# Nanobody variants against a cyanobacterial transposase

The target, a transposase from Cyanobacteriota (possibly a single domain of it): MVAAQKNTIASQVETLARLYLEGNPAEISDEAIAQMCDWLMGEFQQLPLNLQFSDYMRYDNPKQMFADIERGHLWVSADSYDGSIYPNPIYGFIFLAMHDYDHYLTGSDFTLEGEIAAYNAAAKRAPSLTIQKILYSEIVLRSAAHLFLGHAPNPKVVFP

The starting nanobody, numbered sequentially rather than by an antibody scheme: QLQLVESGGGLVQAGGSMRLSCAASGTIINFDVGWHRQAPGKQRELVARIGSDLTYYDDSVKGRFTISRDNTKNTVYLQMNSLKVEDTAVYYCAAIDDKNLQGPFTKYEYWGQGTQVTVSS

Folding the sequences together gives this model.
């Protein structure tokens, strides 16, 4: 009898989800948070989209979201995010919009591999290492936790 | 095609215990498996989920329910303790191959037919 082999991608999801879920919240200086917020406002001004915010997911699959983006519109679902690291929740919504647009630009789906591709795109634009570390937590680690849980985890930033 | 069959449901008094089993027709080592429930007139809701090692519980059942798996038997269990009348529902086992997880777009691929749990006061 040959034992079934564990899927390598699934092992990576659980490994990264554990880092997020069991990790201590990072201490992020007010200066770094301000830099992140300033950067996010700049990213928002570059988005070629009319944004609407929703308290639930408006799309059944990534293809529907990408089609809406091609029409110049994007629903941003707030049911998976409460924005606890930002001084104003609008920055959390801008982050979600920028993130979804990176999925569109890279053609990446919402598997762990697709989230890593979106992270790489965002990280290339980031103005500092500290912002890259925040993006890694928010995009890669939090998404791994979401993939495992089937819903958004309690918000935090973890520097592994 | 993976088939899932739930068993272990029935009638139990409030404060009692019950164990549900979800037997799969094939290997589940690469599957995330969740228990869901649907009370009359309500939407189906996730109760507990287990990957290879990590578990999740809905707040309404934390500390009372325990999910576990036995990969050699291709079976997932839900141990339900300190049962309450509001736990009365049809309980469904569902599975998704780990490689098909798509974040907020994830949908369970396989569902069982359900087993009734009734908790009387």
């Amino acid at each position: 009898m040959v034992a079934a082999q564990k899927n390598t991608i699934a092992s990576q999801v659980e490994t990264l989800a554990r880092l997020y879920l069991e990790g201590n919240p990072a201490e992020i200086s007010d200066e770094a948070i301000a830099q992140m917020c300033d950067w996010l406002m700049g990213e928002f001004q570059q988005l070629p989209l009319n944004l609407q915010f929703s308290d639930y997911m408006r799309y059944d699959n990534p293809k529907q979201m990408f089609a809406d983006i091609e029409r110049g519109h994007l629903w941003v679902s707030a049911d998976s995010y409460d924005g606890s690291i930002y001084p104003n929740p609008i920055y959390g919504f801008i982050f979600l919009a920028m993130h979804d647009y990176d999925h569109y630009l890279t053609g990446s789906d919402f598997t762990l591999e697709g989230e890593i591709a979106a992270y790489n795109a965002a990280a290339k634009r980031a103005p500092s290492l500290t912002i890259q570390k925040i993006l890694y937590s928010e995009i890669v680690l939090r998404s791994a936790a979401h993939l495992f849980l089937g819903h958004a985890p309690n918000p935090k930033v973890v520097f592994p | 095609q993976l088939q899932l069959v739930e068993s272990g449901g029935g009638l139990v008094q409030a404060g009692g215990s019950m164990r549900l089993s979800c037997a799969a027709s094939g290997t589940i080592i690469n599957f995330d498996v969740g228990w869901h429930r649907q009370a009359p007139g309500k939407q189906r809701e996730l109760v507990a989920r287990i990957g290879s090692d990590l578990t999740y519980y809905d707040d309404s059942v934390k500390g009372r329910f325990t999910i576990s798996r036995d990969n050699t038997k291709n079976t997932v269990y839900l141990q339900m303790n300190s049962l309450k009348v509001e736990d009365t529902a049809v309980y469904y086992c569902a599975a998704i191959d780990d490689k098909n997880l798509q974040g907020p777009f994830t949908k369970y691929e396989y569902w069982g037919q359900g087993t009734q749990v009734t908790v009387s006061s």

All structures and binding effects described here are computed, not measured.

1. Is the Q102Y variant predicted to bind worse than the starting nanobody? Yes, worse. With either glutamine or tyrosine at this CDR3 position, the binder cannot be placed reliably on the target, so contacts offer no explanation. The start remains the running best.

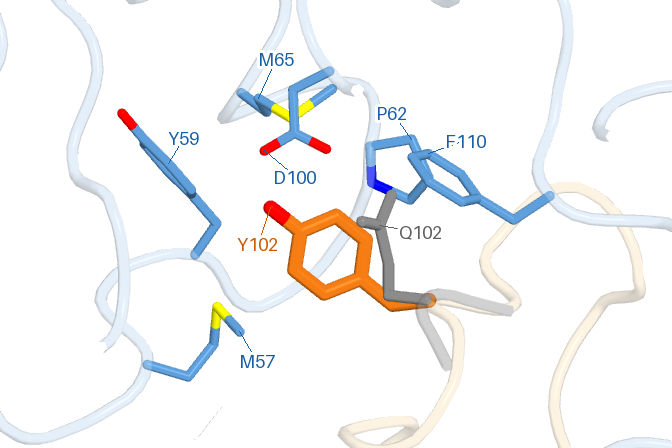
Q102Y near target Y59, P62 and F110, with the old binder laid onto the new pose, the old side chain gray, the new one orange and target residues blue. In every panel, a dashed line is a polar contact in that particular model; the text counts only contacts that most of the models share.

2. Is the target expected to be bound less tightly after D98V? No, more tightly. The binder now takes up a well-defined position, with V98 in CDR3 resting against target A10. A nonpolar side chain probably suits alanine's methyl group better than a charged aspartate, which is costly to shield from water. This variant becomes the running best.

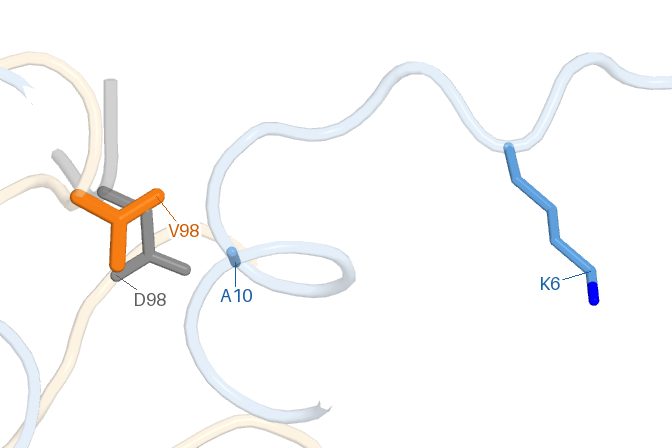
D98V beside target K6 and A10.

3. For predicted binding, is V98T an upgrade or a downgrade? Neither; a sideways move. Threonine has nearly the same branched shape as valine and keeps the contact with target A10, suggesting that a hydroxyl is tolerated if the shape fits. The running best keeps valine.

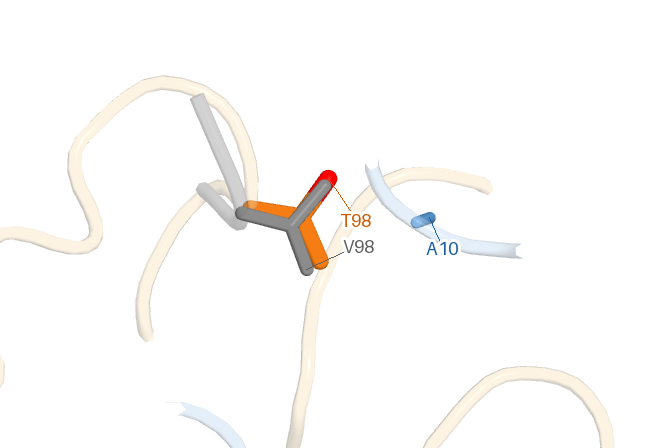
V98T beside target A10.

4. Is the V98M variant computed to bind worse than the running best? Yes, worse. Valine sits against target A10, whereas with methionine the binder's placement becomes uncertain again. Hydrophobicity alone seems insufficient: a long, flexible chain may fit poorly where compact valine and threonine do well.

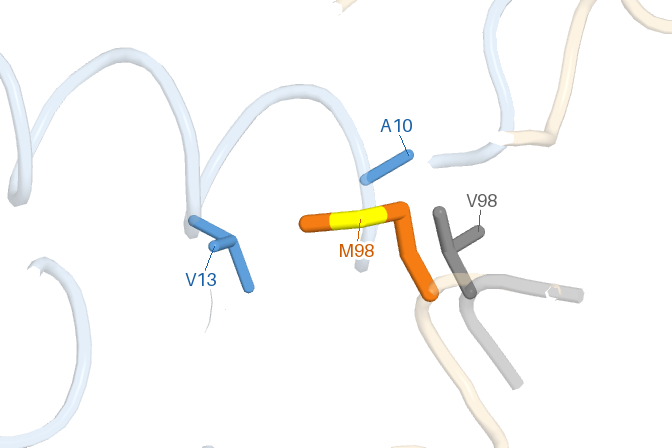
V98M with target A10 and V13.

5. Is the target predicted to be held less tightly after L54F? Yes, less tightly. In CDR2, L54 lies against target E14 and F148 and hydrogen-bonds to E14 through its backbone. Phenylalanine leaves the model without a dependable binding arrangement, so the cause is unclear, though the bulkier ring may be awkward in this background. Leucine stays.

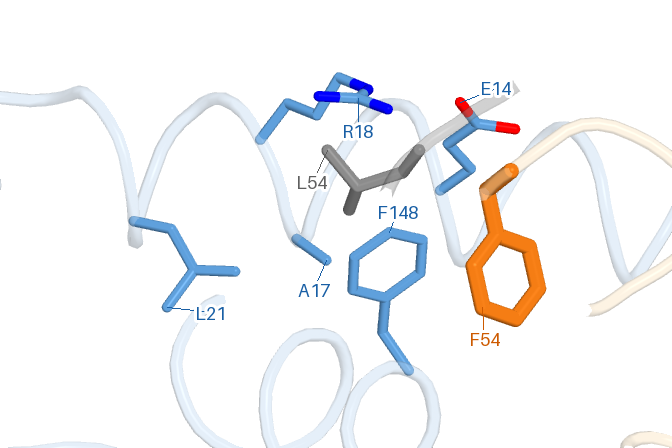
L54F among target E14, A17, R18, L21 and F148.

6. For modelled binding, is D32Y an upgrade or a downgrade? A large upgrade. The CDR1 aspartate puts a negative charge close to that of target E14. Tyrosine instead hydrogen-bonds to E14 and to the backbone of target A10, while nestling against target A10, V13, E14 and F148. Binder V98 also reaches target I9. Relieving repulsion and covering a partly nonpolar patch probably both contribute. D32Y joins D98V in the running best.

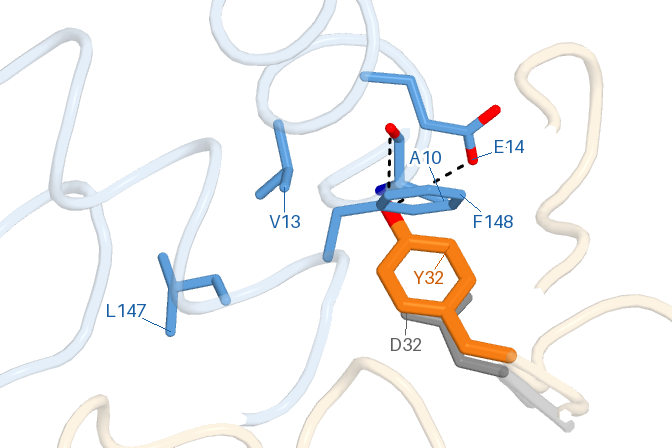
D32Y with target A10, V13, E14 and F148.

7. Is the L54K variant expected to bind worse than the running best? Yes, far worse. Lysine preserves leucine's backbone hydrogen bond to target E14 and its contacts with target E14 and R18, but loses target F148. The likely cost is trading a hydrophobic contact for a positive charge beside R18. Elsewhere, binder D53 comes close to the like-charged E14, and binder V98 and F105 lose target I9 and M57, respectively.

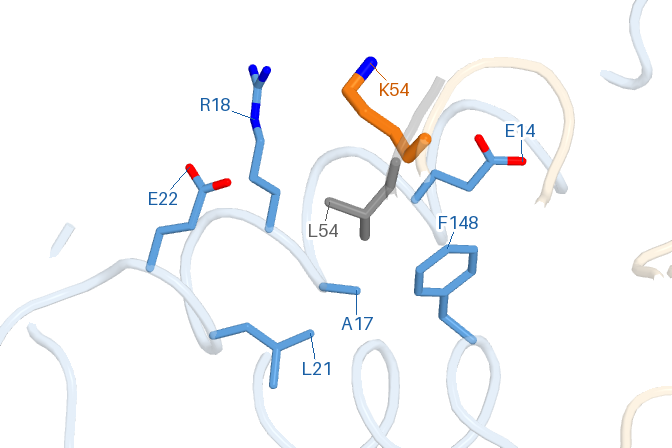
L54K near target E14, R18 and F148.

8. Is the target computed to be bound less tightly after D53E and K99N together? No, more tightly. In CDR2, E53 retains the aspartate's backbone hydrogen bond to target E14 and adds a backbone bond to target R18. In CDR3, lysine has no lasting partner, while N99 hydrogen-bonds to target N7. These gains appear to outweigh some losses: binder Y32 gives up its packing against target A10 and its bond to E14, and binder R49 its bond to the backbone of target F148. Neither mutation can be credited alone, and both enter the running best.

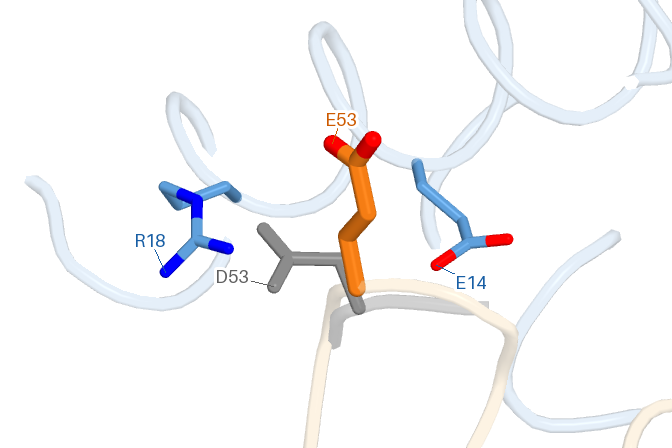
D53E with target E14 and R18.

9. For predicted binding, is L54D with T55A an upgrade or a downgrade? A large downgrade. Binder L54 lies against target E14, A17, R18 and F148. Aspartate forms a salt bridge with R18, but loses A17 and F148 and brings a negative charge next to E14, apparently a poor exchange. The bonds from binder E53 to R18 and from binder N99 to target N7 also disappear. Position 55 makes no consistent contact in either form, which points toward L54D without isolating it.

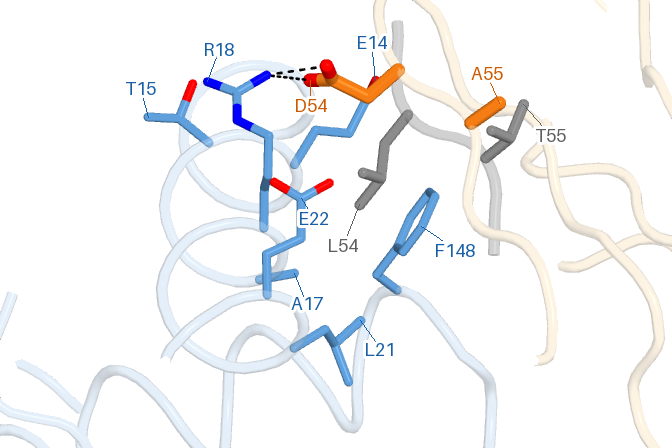
L54D and T55A near target E14, A17, R18 and F148.

10. Is the variant with N30T and F105N modelled as a worse binder than the running best? Yes, worse. Position 30 in CDR1 only grazes target N7 either way. In CDR3, F105 spreads its ring across target M57, Y59, D60, N61, P62 and F110, whereas asparagine offers just a hydrogen bond to the Y59 backbone. Binder N99 and Q102 also let go of target N7 and D109, respectively. The missing ring is the likelier cause, although the mutations come as a pair.

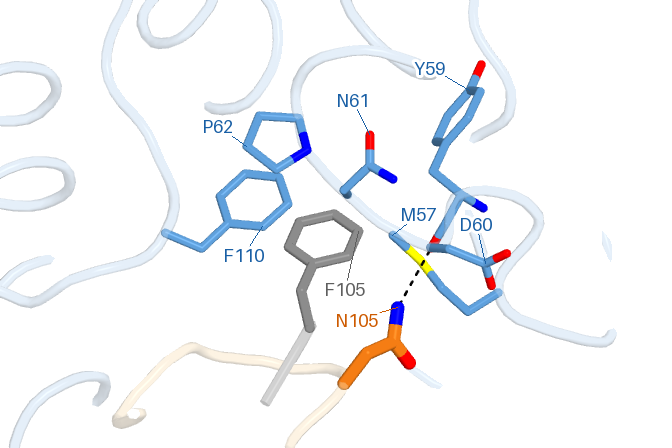
F105N among target M57, Y59, D60, N61, P62 and F110.

11. Is the target expected to be bound less tightly after L54G? Yes, less tightly. Glycine keeps the backbone hydrogen bond to target E14 but has no side chain to replace leucine's packing. Among other shifts, binder Y56 meets target F148, while binder E53 and N99 lose their bonds to target R18 and N7. The setback is smaller than with lysine, hinting that a charge here costs more than a gap, though the backgrounds differ.

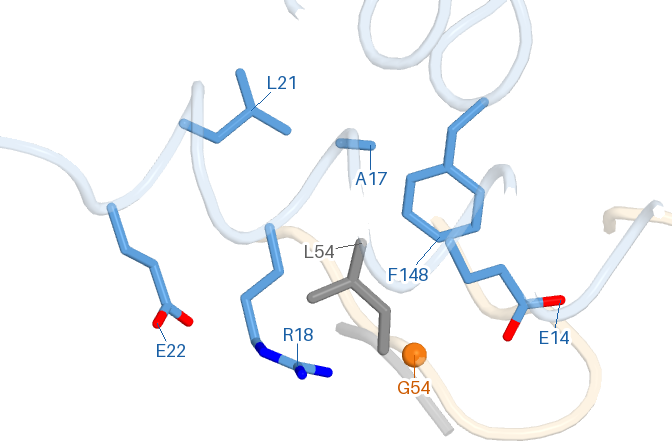
L54G with target E14, A17, R18 and F148.

12. For computed binding, is L54F an upgrade or a downgrade in the present running best? Neither; a sideways move. Like leucine, the ring touches target E14, R18 and F148, and it exchanges target A17 for L21. Binder E53 gains a hydrogen bond to target S11 and loses its bond to R18. Since the same mutation ranks lower in variant 5, tolerance for the ring seems to depend on the rest of the interface. Leucine is retained.

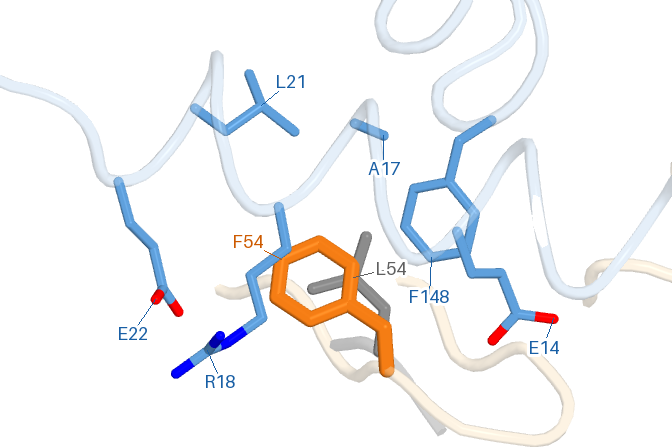
L54F beside target E14, R18, L21 and F148.

13. Is the K107Y variant predicted to bind worse than the running best? No, they're comparable. This CDR3 lysine merely brushes target D60, and tyrosine finds no stable partner, so the position probably contributes little. Binder V98 picks up a contact with target N7, but the running best is unchanged.

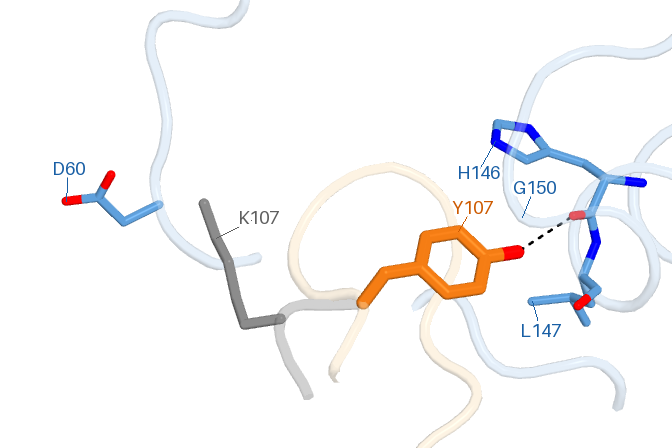
K107Y with target D60, H146, L147 and G150.

14. In the model, will the target be bound less tightly after Y32L and F105H? Yes, less tightly. Binder L32 still touches target F148, but lacks tyrosine's hydrogen bond to the target A10 backbone and its contacts with target V13 and E14. Histidine, smaller and more polar than phenylalanine, reduces the broad contact at binder position 105 to a light touch on target M57. Either loss could explain the result, and a new salt bridge from binder E53 to target R18 does not make up for them.

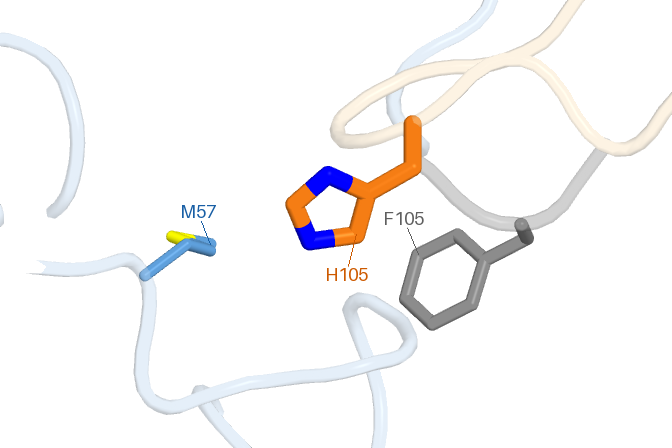
F105H near target M57, with the old binder laid onto the new pose.

15. For expected binding, is Y32E an upgrade or a downgrade? A large downgrade. Glutamate keeps the contact with target F148 but loses tyrosine's bond to the target A10 backbone and its packing against target V13 and E14. Like the starting aspartate, it sets a negative charge beside E14, which supports the idea that this site repels acidic side chains.

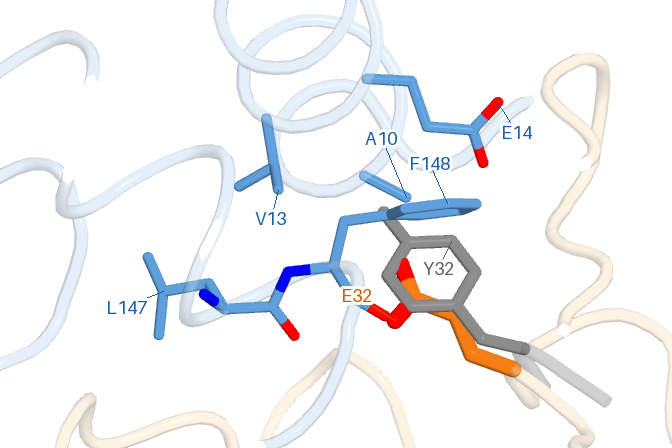
Y32E among target A10, V13, E14 and F148.

16. Is the Q102L variant computed to bind worse than the running best? No, they're comparable. Binder Q102 lies against target D109 and hydrogen-bonds to it and to the backbone of target F110. Leucine only skims target F110, T111 and L147, and binder P104 and F105 lose target M57. The contacts do not explain why these losses cost so little. Glutamine stays.

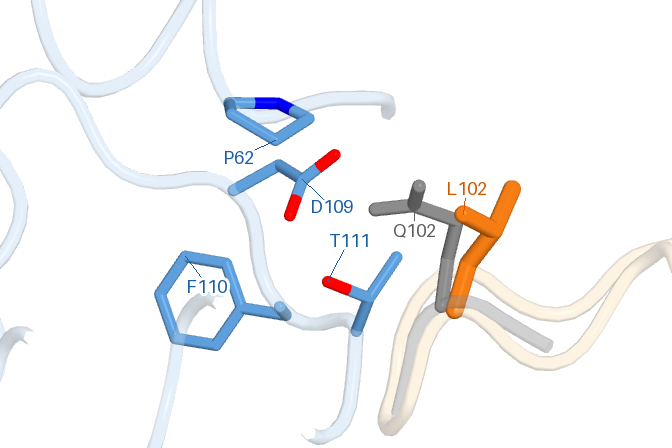
Q102L with target P62, D109, F110 and T111.

The best design overall carries D32Y, D53E, D98V and K99N, has a confidently modelled interface, and is predicted to bind far better than the start: QLQLVESGGGLVQAGGSMRLSCAASGTIINFYVGWHRQAPGKQRELVARIGSELTYYDDSVKGRFTISRDNTKNTVYLQMNSLKVEDTAVYYCAAIDVNNLQGPFTKYEYWGQGTQVTVSS

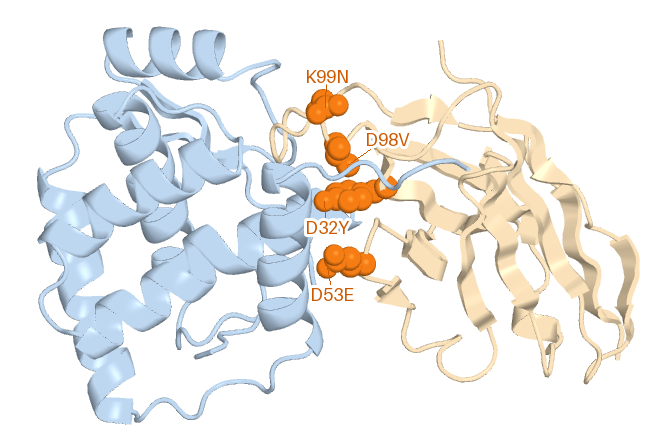
The final complex, with the target pale blue, the binder pale orange and the side chains that differ from the start as orange spheres.

What does this target want from a binder? The predictions favor covering the patch where the target helix bearing A10, V13, E14, A17 and R18 meets target F148. That calls for tyrosine at binder position 32, offering both a ring and a hydrogen bond, a hydrophobic residue at 54, most dependably leucine, and a compact valine or threonine at 98. They also favor binder E53 and N99 as a pair, and phenylalanine at 105 against target M57, Y59 to P62 and F110, though that preference likewise rests on paired mutations. Binder position 107 accepts lysine or tyrosine, and 102 glutamine or leucine.

The predictions disfavor an acidic residue at binder position 32, a charge or glycine at 54, methionine at 98 and, probably, a smaller polar residue at 105.